The target is an acylphosphatase from Cognatishimia.

Target sequence: MSLSVEARVTGRVQGVAYRNWTRSRARALGLTGWVRNDVSGAVIAHLEGDKKTVHQMVEELWSGPGAASVRDVQHRAISQDHTSTHFEIID

Starting nanobody, numbered sequentially along the chain: QVQLQESGGGLVQAGGSLRLSCTTSGFTSNFLAMSWFRQAPGEEREFVGAILNRVGFTDYADSVEGRFTISRDNAKNTFYLQMNSLKTEDTAVYYCARPDQPATLWIRPRDGLVWGQGTQVTVSS

All structures and binding effects described here are predictions, and none has been measured.

## Step 1: Arg54Asn

Arg54Asn, in the binder's CDR2, comes out far behind the starting design in the prediction. Arg54 rests against target Glu59 and Trp62 and makes a backbone hydrogen bond to Glu59. The asparagine variant has no reliable bound pose, perhaps because its short amide cannot cover that surface. The starting design remains the current lead.

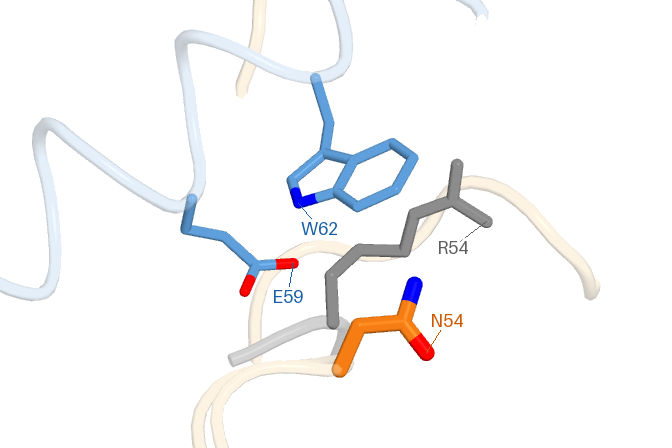
Arg54Asn laid onto the earlier design's pose, with the old side chain gray, the new one orange, and target Glu59 and Trp62 blue. Here and below, any dashes link polar atoms that lie close in one sampled model; the text follows the consensus of the predictions, so the two can differ.

## Step 2: Leu32Arg

In CDR1, Leu32Arg also lands far behind the current lead. Leucine sits against target Gln56, Glu59 and Glu60, whereas the arginine variant cannot be placed with confidence. A positive charge beside two glutamates sounds attractive, but the spot may be better suited to a compact side chain lying against their carbon stems.

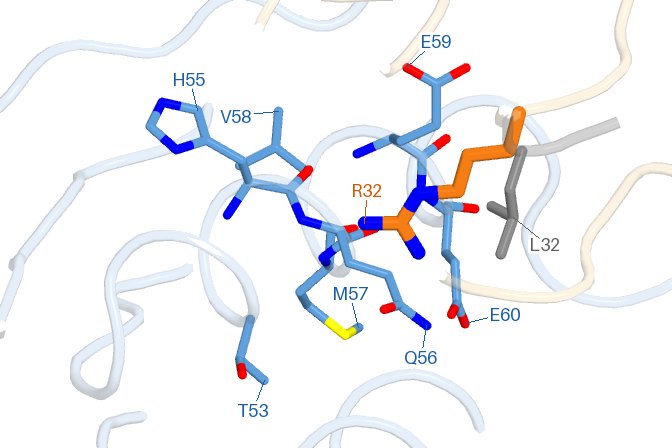
Leu32Arg overlaid on the earlier pose, among target residues including Gln56, Glu59 and Glu60.

## Step 3: Trp106Arg

The prediction puts the CDR3 mutation Trp106Arg behind the current lead. Tryptophan lies against target Lys52, while arginine finds no lasting contact with the target. The likely cost is the loss of nonpolar packing, possibly made worse by bringing a positive charge near a lysine.

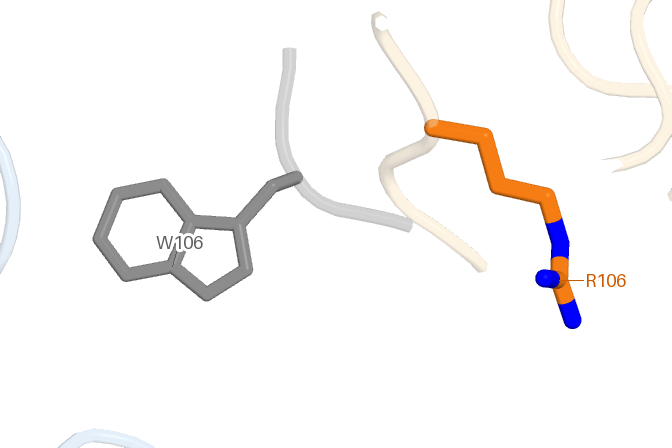
Trp106Arg with the old binder laid onto the new pose and no target residue near enough to draw.

## Step 4: Trp106Thr

Trp106Thr, at the same position, comes out behind as well. The ring's contact with target Lys52 goes, and threonine only grazes target Gln56. No charge is added this time, which suggests that having too little nonpolar surface against the target is a handicap in itself.

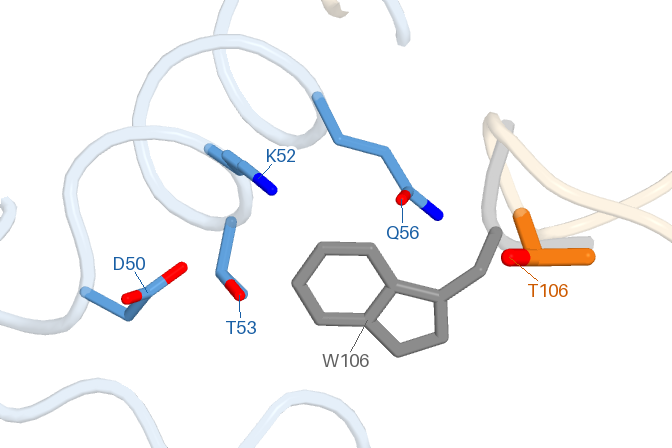
Trp106Thr with target Asp50, Lys52, Thr53 and Gln56.

## Step 5: Arg54Tyr

Back in CDR2, Arg54Tyr comes out about level with the current lead and is not carried forward. Tyrosine keeps arginine's packing against target Glu59 and Trp62, along with the backbone hydrogen bond to Glu59. Elsewhere, binder Ala103 gains a backbone hydrogen bond to target Gln56. The positive charge therefore seems dispensable here. What arginine and tyrosine share is reach and a flat group that can lie against a neighbor.

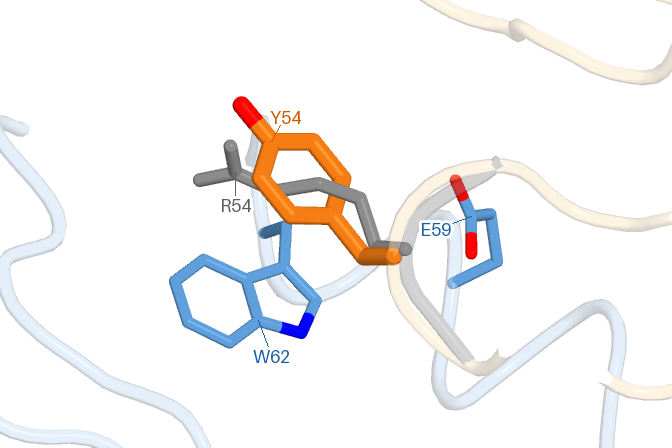
Arg54Tyr beside target Glu59 and Trp62.

## Step 6: Arg54Ile and Asp59Tyr

Together, the CDR2 mutations Arg54Ile and Asp59Tyr fall far behind in the prediction. In the current lead, binder Arg54 covers target Glu59 and Trp62, while binder Asp59 touches target Lys52 and forms a salt bridge with it. The double mutant has no dependable pose. Isoleucine has less reach and tyrosine cannot supply the negative charge, so either change or both could be responsible.

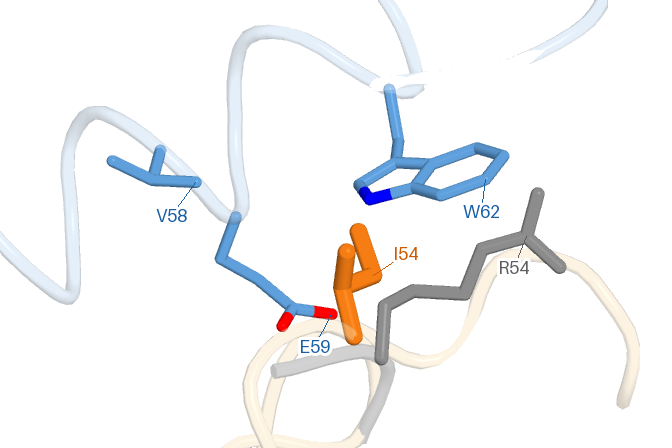
Arg54Ile superimposed on the earlier pose, with target Val58, Glu59 and Trp62.

## Step 7: Val55Lys

Val55Lys, also in CDR2, comes out far behind the current lead. Valine nestles against His55, Val58 and Glu59 on a helical stretch of the target and makes a backbone hydrogen bond to Glu59. With lysine, no convincing complex emerges. A long, charged side chain is probably a poor match for this partly nonpolar patch, where it would have to shed water to fit.

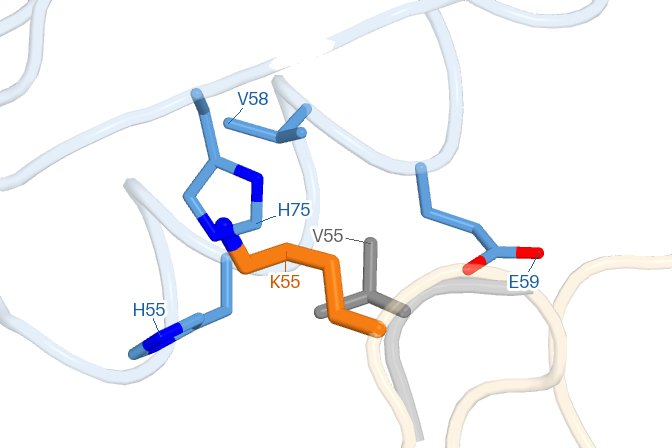
Val55Lys placed on the earlier pose, with target His55, Val58, Glu59 and His75.

## Step 8: Val55Ser

With Val55Ser, the design is predicted to trail the current lead. Serine retains the backbone hydrogen bond to target Glu59 but loses the packing against target His55, Val58 and Glu59. This helps separate the two jobs of the position: the hydrogen bond survives, so the deficit points to valine's nonpolar side chain.

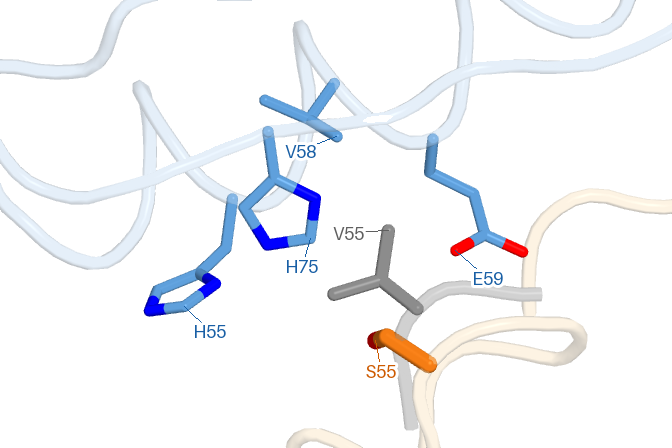
Val55Ser alongside target His55, Val58, Glu59 and His75.

## Step 9: Arg54Val

Arg54Val comes out behind in the prediction. The pose is too uncertain to say what replaces arginine's contacts with target Glu59 and Trp62. Since tyrosine is tolerated while asparagine and valine are not, reach and shape appear to matter more here than hydrophobicity alone.

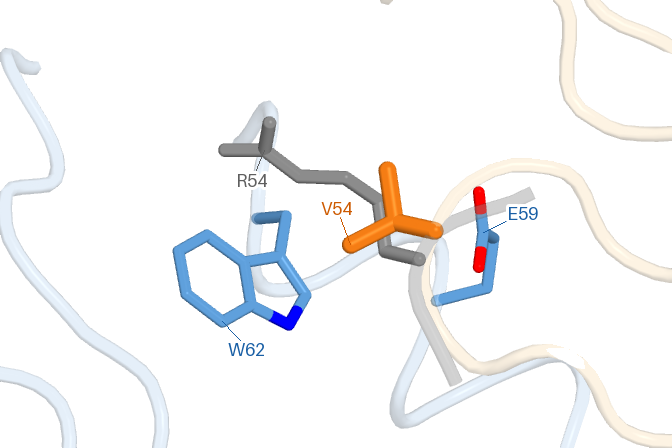
Arg54Val with target Glu59 and Trp62.

## Step 10: Leu105Gln

In CDR3, Leu105Gln finishes roughly even with the current lead, which stays unchanged. Leucine's link to target Gln56 is a backbone hydrogen bond, and glutamine only brushes that residue. The leucine side chain seems to contribute little, and losing this hydrogen bond carries no evident cost.

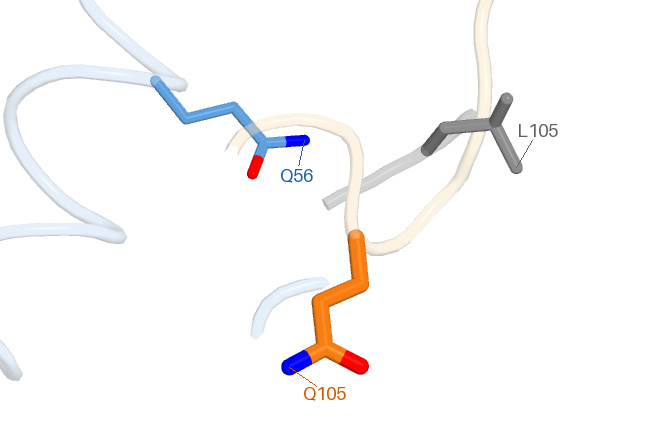
Leu105Gln next to target Gln56.

## Step 11: Val55Gln

The prediction leaves the CDR2 mutation Val55Gln far behind. In place of valine's fit against target His55, Val58 and Glu59, there is no trustworthy pose. Glutamine is neutral, so charge alone cannot explain the pattern at this position. Polarity appears to be unwelcome, and more so when the side chain is also long.

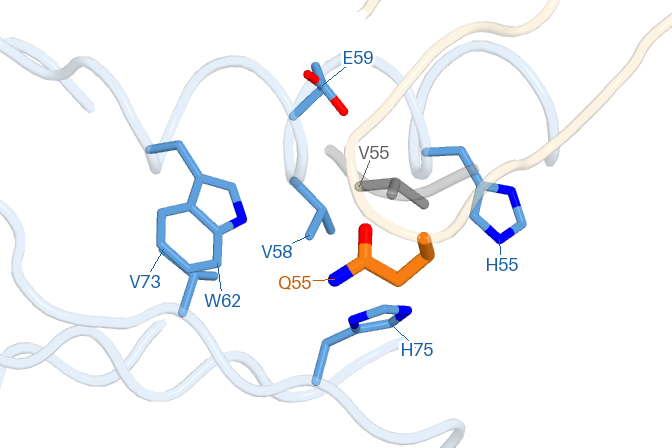
Val55Gln laid onto the earlier pose, among target residues including His55, Val58, Glu59 and His75.

## Step 12: Trp106Ile

Trp106Ile, in CDR3, comes out ahead in the prediction and becomes the current lead. Where tryptophan leans on target Lys52, isoleucine packs against target Gln56 and makes a backbone hydrogen bond to it. Binder Thr104 gains a backbone hydrogen bond to Gln56 too. A medium-sized nonpolar side chain may let the loop settle against the helix. Threonine is also branched but smaller and more polar, which could be why it does not do the same.

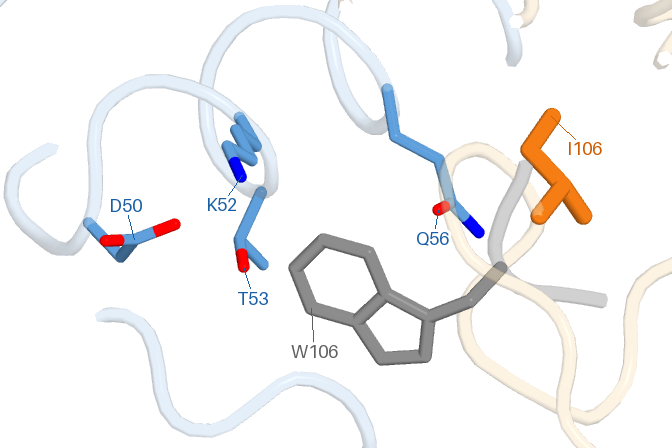
Trp106Ile with target Asp50, Lys52, Thr53 and Gln56.

## Step 13: Leu105Asp

Adding Leu105Asp next to Ile106 moves the design ahead of the current lead, and the mutation is kept. Leucine by now makes only glancing contact with target Thr53 and Gln56, whereas aspartate forms a salt bridge with target Lys52. There is a trade: binder Asp59 loses its own packing and salt bridge with Lys52, and binder Thr104 loses its backbone hydrogen bond to Gln56. The lysine effectively changes partners, and the net gain suggests that CDR3 is the better place from which to meet it.

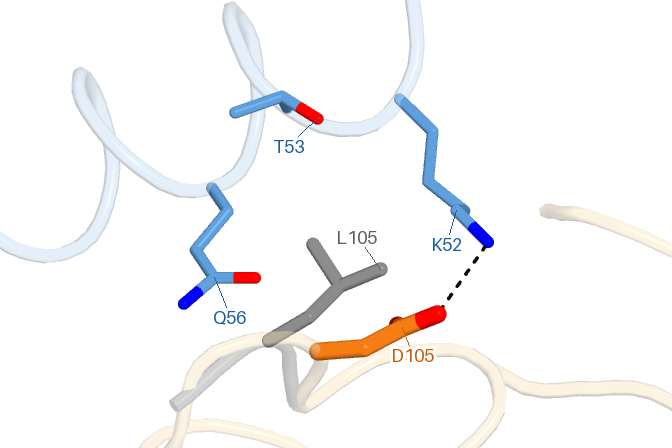
Leu105Asp near target Lys52, Thr53 and Gln56.

## Step 14: Val55Ile

Val55Ile, in CDR2, is about level in the prediction, so valine stays. Isoleucine preserves the contacts with target His55 and Val58 and the backbone hydrogen bond to Glu59. It exchanges packing against Glu59 for contact with His75, on a target strand. The patch seems to accept either branched aliphatic residue, with no clear reward for the extra carbon.

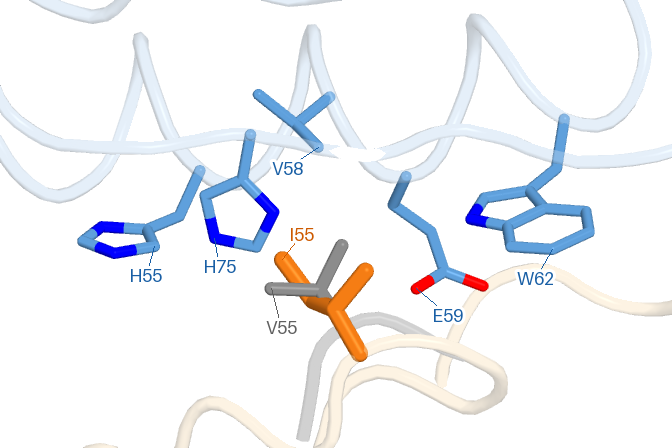
Val55Ile with target His55, Val58, Glu59, Trp62 and His75.

## Step 15: Leu32Arg and Ile106His

Pairing Leu32Arg in CDR1 with Ile106His in CDR3 puts the design far behind the current lead. Before the change, Leu32 rests on target Glu59, and Ile106 has both packing and a backbone hydrogen bond with target Gln56. Afterward, the binder has no reliable placement. Leu32Arg is damaging alone in step 2 and might account for this result, so the effect of histidine remains unknown.

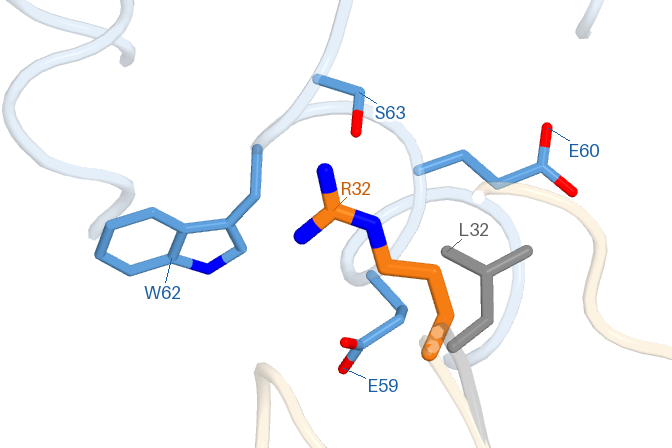
Leu32Arg overlaid on the earlier pose, with target Glu59, Glu60, Trp62 and Ser63.

## Step 16: Phe31Ile and Phe57Tyr

Phe31Ile in CDR1 and Phe57Tyr in CDR2 together come out ahead in the prediction, and both join the current lead. Phe31 has no persistent target contact, and isoleucine just reaches target Glu59. Tyr57 lies against target Lys51, Lys52 and His55, as phenylalanine does. Its hydroxyl may suit those polar surroundings, but the contacts change too little to explain the gain, and neither mutation can be credited alone.

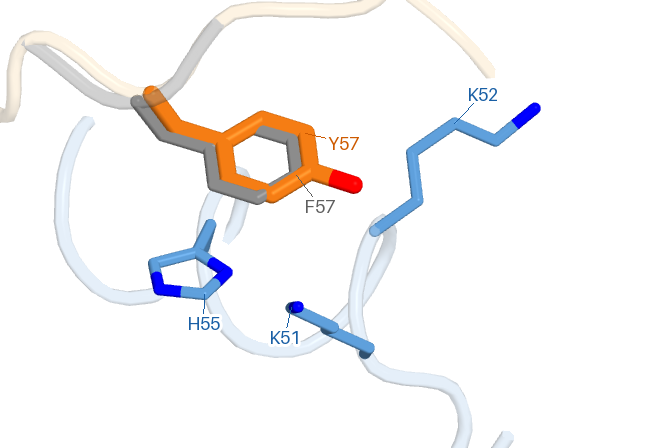
Phe57Tyr beside target Lys51, Lys52 and His55.

## Step 17: Tyr57Phe and Ile106Trp

Restoring two starting residues through Tyr57Phe and Ile106Trp leaves the design far behind the current lead. The ring at binder position 57 still contacts target Lys51, Lys52 and His55. Trp106 packs against target Gln56 but lacks the backbone hydrogen bond made with isoleucine. That loss agrees with step 12, although removing the tyrosine hydroxyl could also contribute.

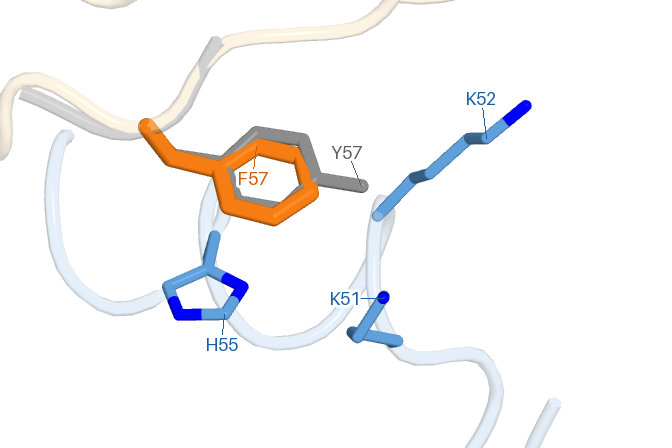
Tyr57Phe with target Lys51, Lys52 and His55.

## Step 18: Ile106Gly

Ile106Gly comes out far behind in the prediction. Isoleucine's packing and backbone hydrogen bond with target Gln56 dwindle to a faint touch. Binder Ala103 also loses its backbone hydrogen bonds to target Arg25 and Gln56, and a contact gained between binder Leu32 and Gln56 does not compensate. Glycine removes the side chain and adds flexibility, so a plausible reading is that isoleucine helps hold the surrounding CDR3 backbone in position.

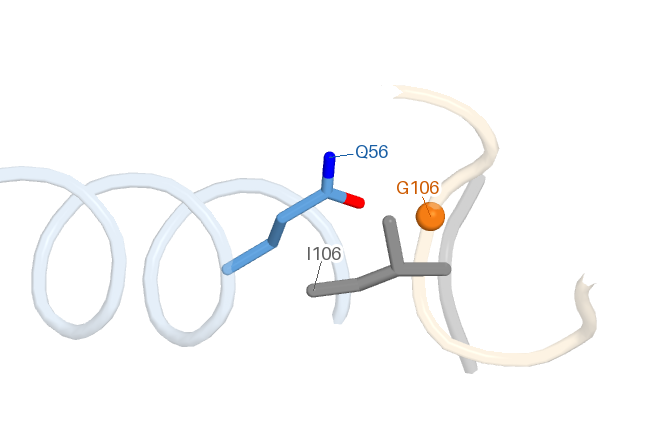
Ile106Gly next to target Gln56.

## The resulting design and what the target wants

The best design is the one from step 16, carrying Phe31Ile, Phe57Tyr, Leu105Asp and Trp106Ile. It comes out far ahead of the starting nanobody in the prediction, with a confidently modelled interface.

Final sequence: QVQLQESGGGLVQAGGSLRLSCTTSGFTSNILAMSWFRQAPGEEREFVGAILNRVGYTDYADSVEGRFTISRDNAKNTFYLQMNSLKTEDTAVYYCARPDQPATDIIRPRDGLVWGQGTQVTVSS

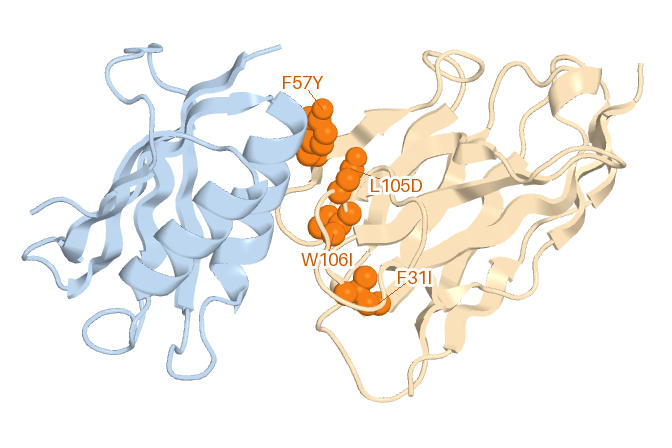
The whole final complex, with the target pale blue, the binder pale orange and the side chains that differ from the start as orange spheres.

The predictions favor a binder that covers the target's helical surface from Lys51 to Trp62. Around target Glu59, that means leucine at binder position 32, a long or aromatic side chain such as arginine or tyrosine at 54, and valine or isoleucine at 55. Binder Leu52 also sits against target His55 and Glu59, though it is never varied. An aromatic ring at binder position 57 covers target Lys51, Lys52 and His55, with tyrosine favored when introduced alongside Ile31.

In CDR3, the predictions favor aspartate at 105 to pair with target Lys52, which binder Ile107 also contacts, and isoleucine at 106 to fit against target Gln56. The backbone matters here too: binder Ala103 hydrogen-bonds to target Arg25 and Gln56, and Ile106 to Gln56.

The choices predicted to weaken binding are arginine at binder position 32, short side chains at 54, polar or charged ones at 55, and glycine, threonine or arginine at 106, where even tryptophan trails isoleucine. Charge alone is a poor guide on this surface. Adding positive residues near target Glu59 sets the design far back, and the predictions there favor side chains whose size and shape let them pack against the helix.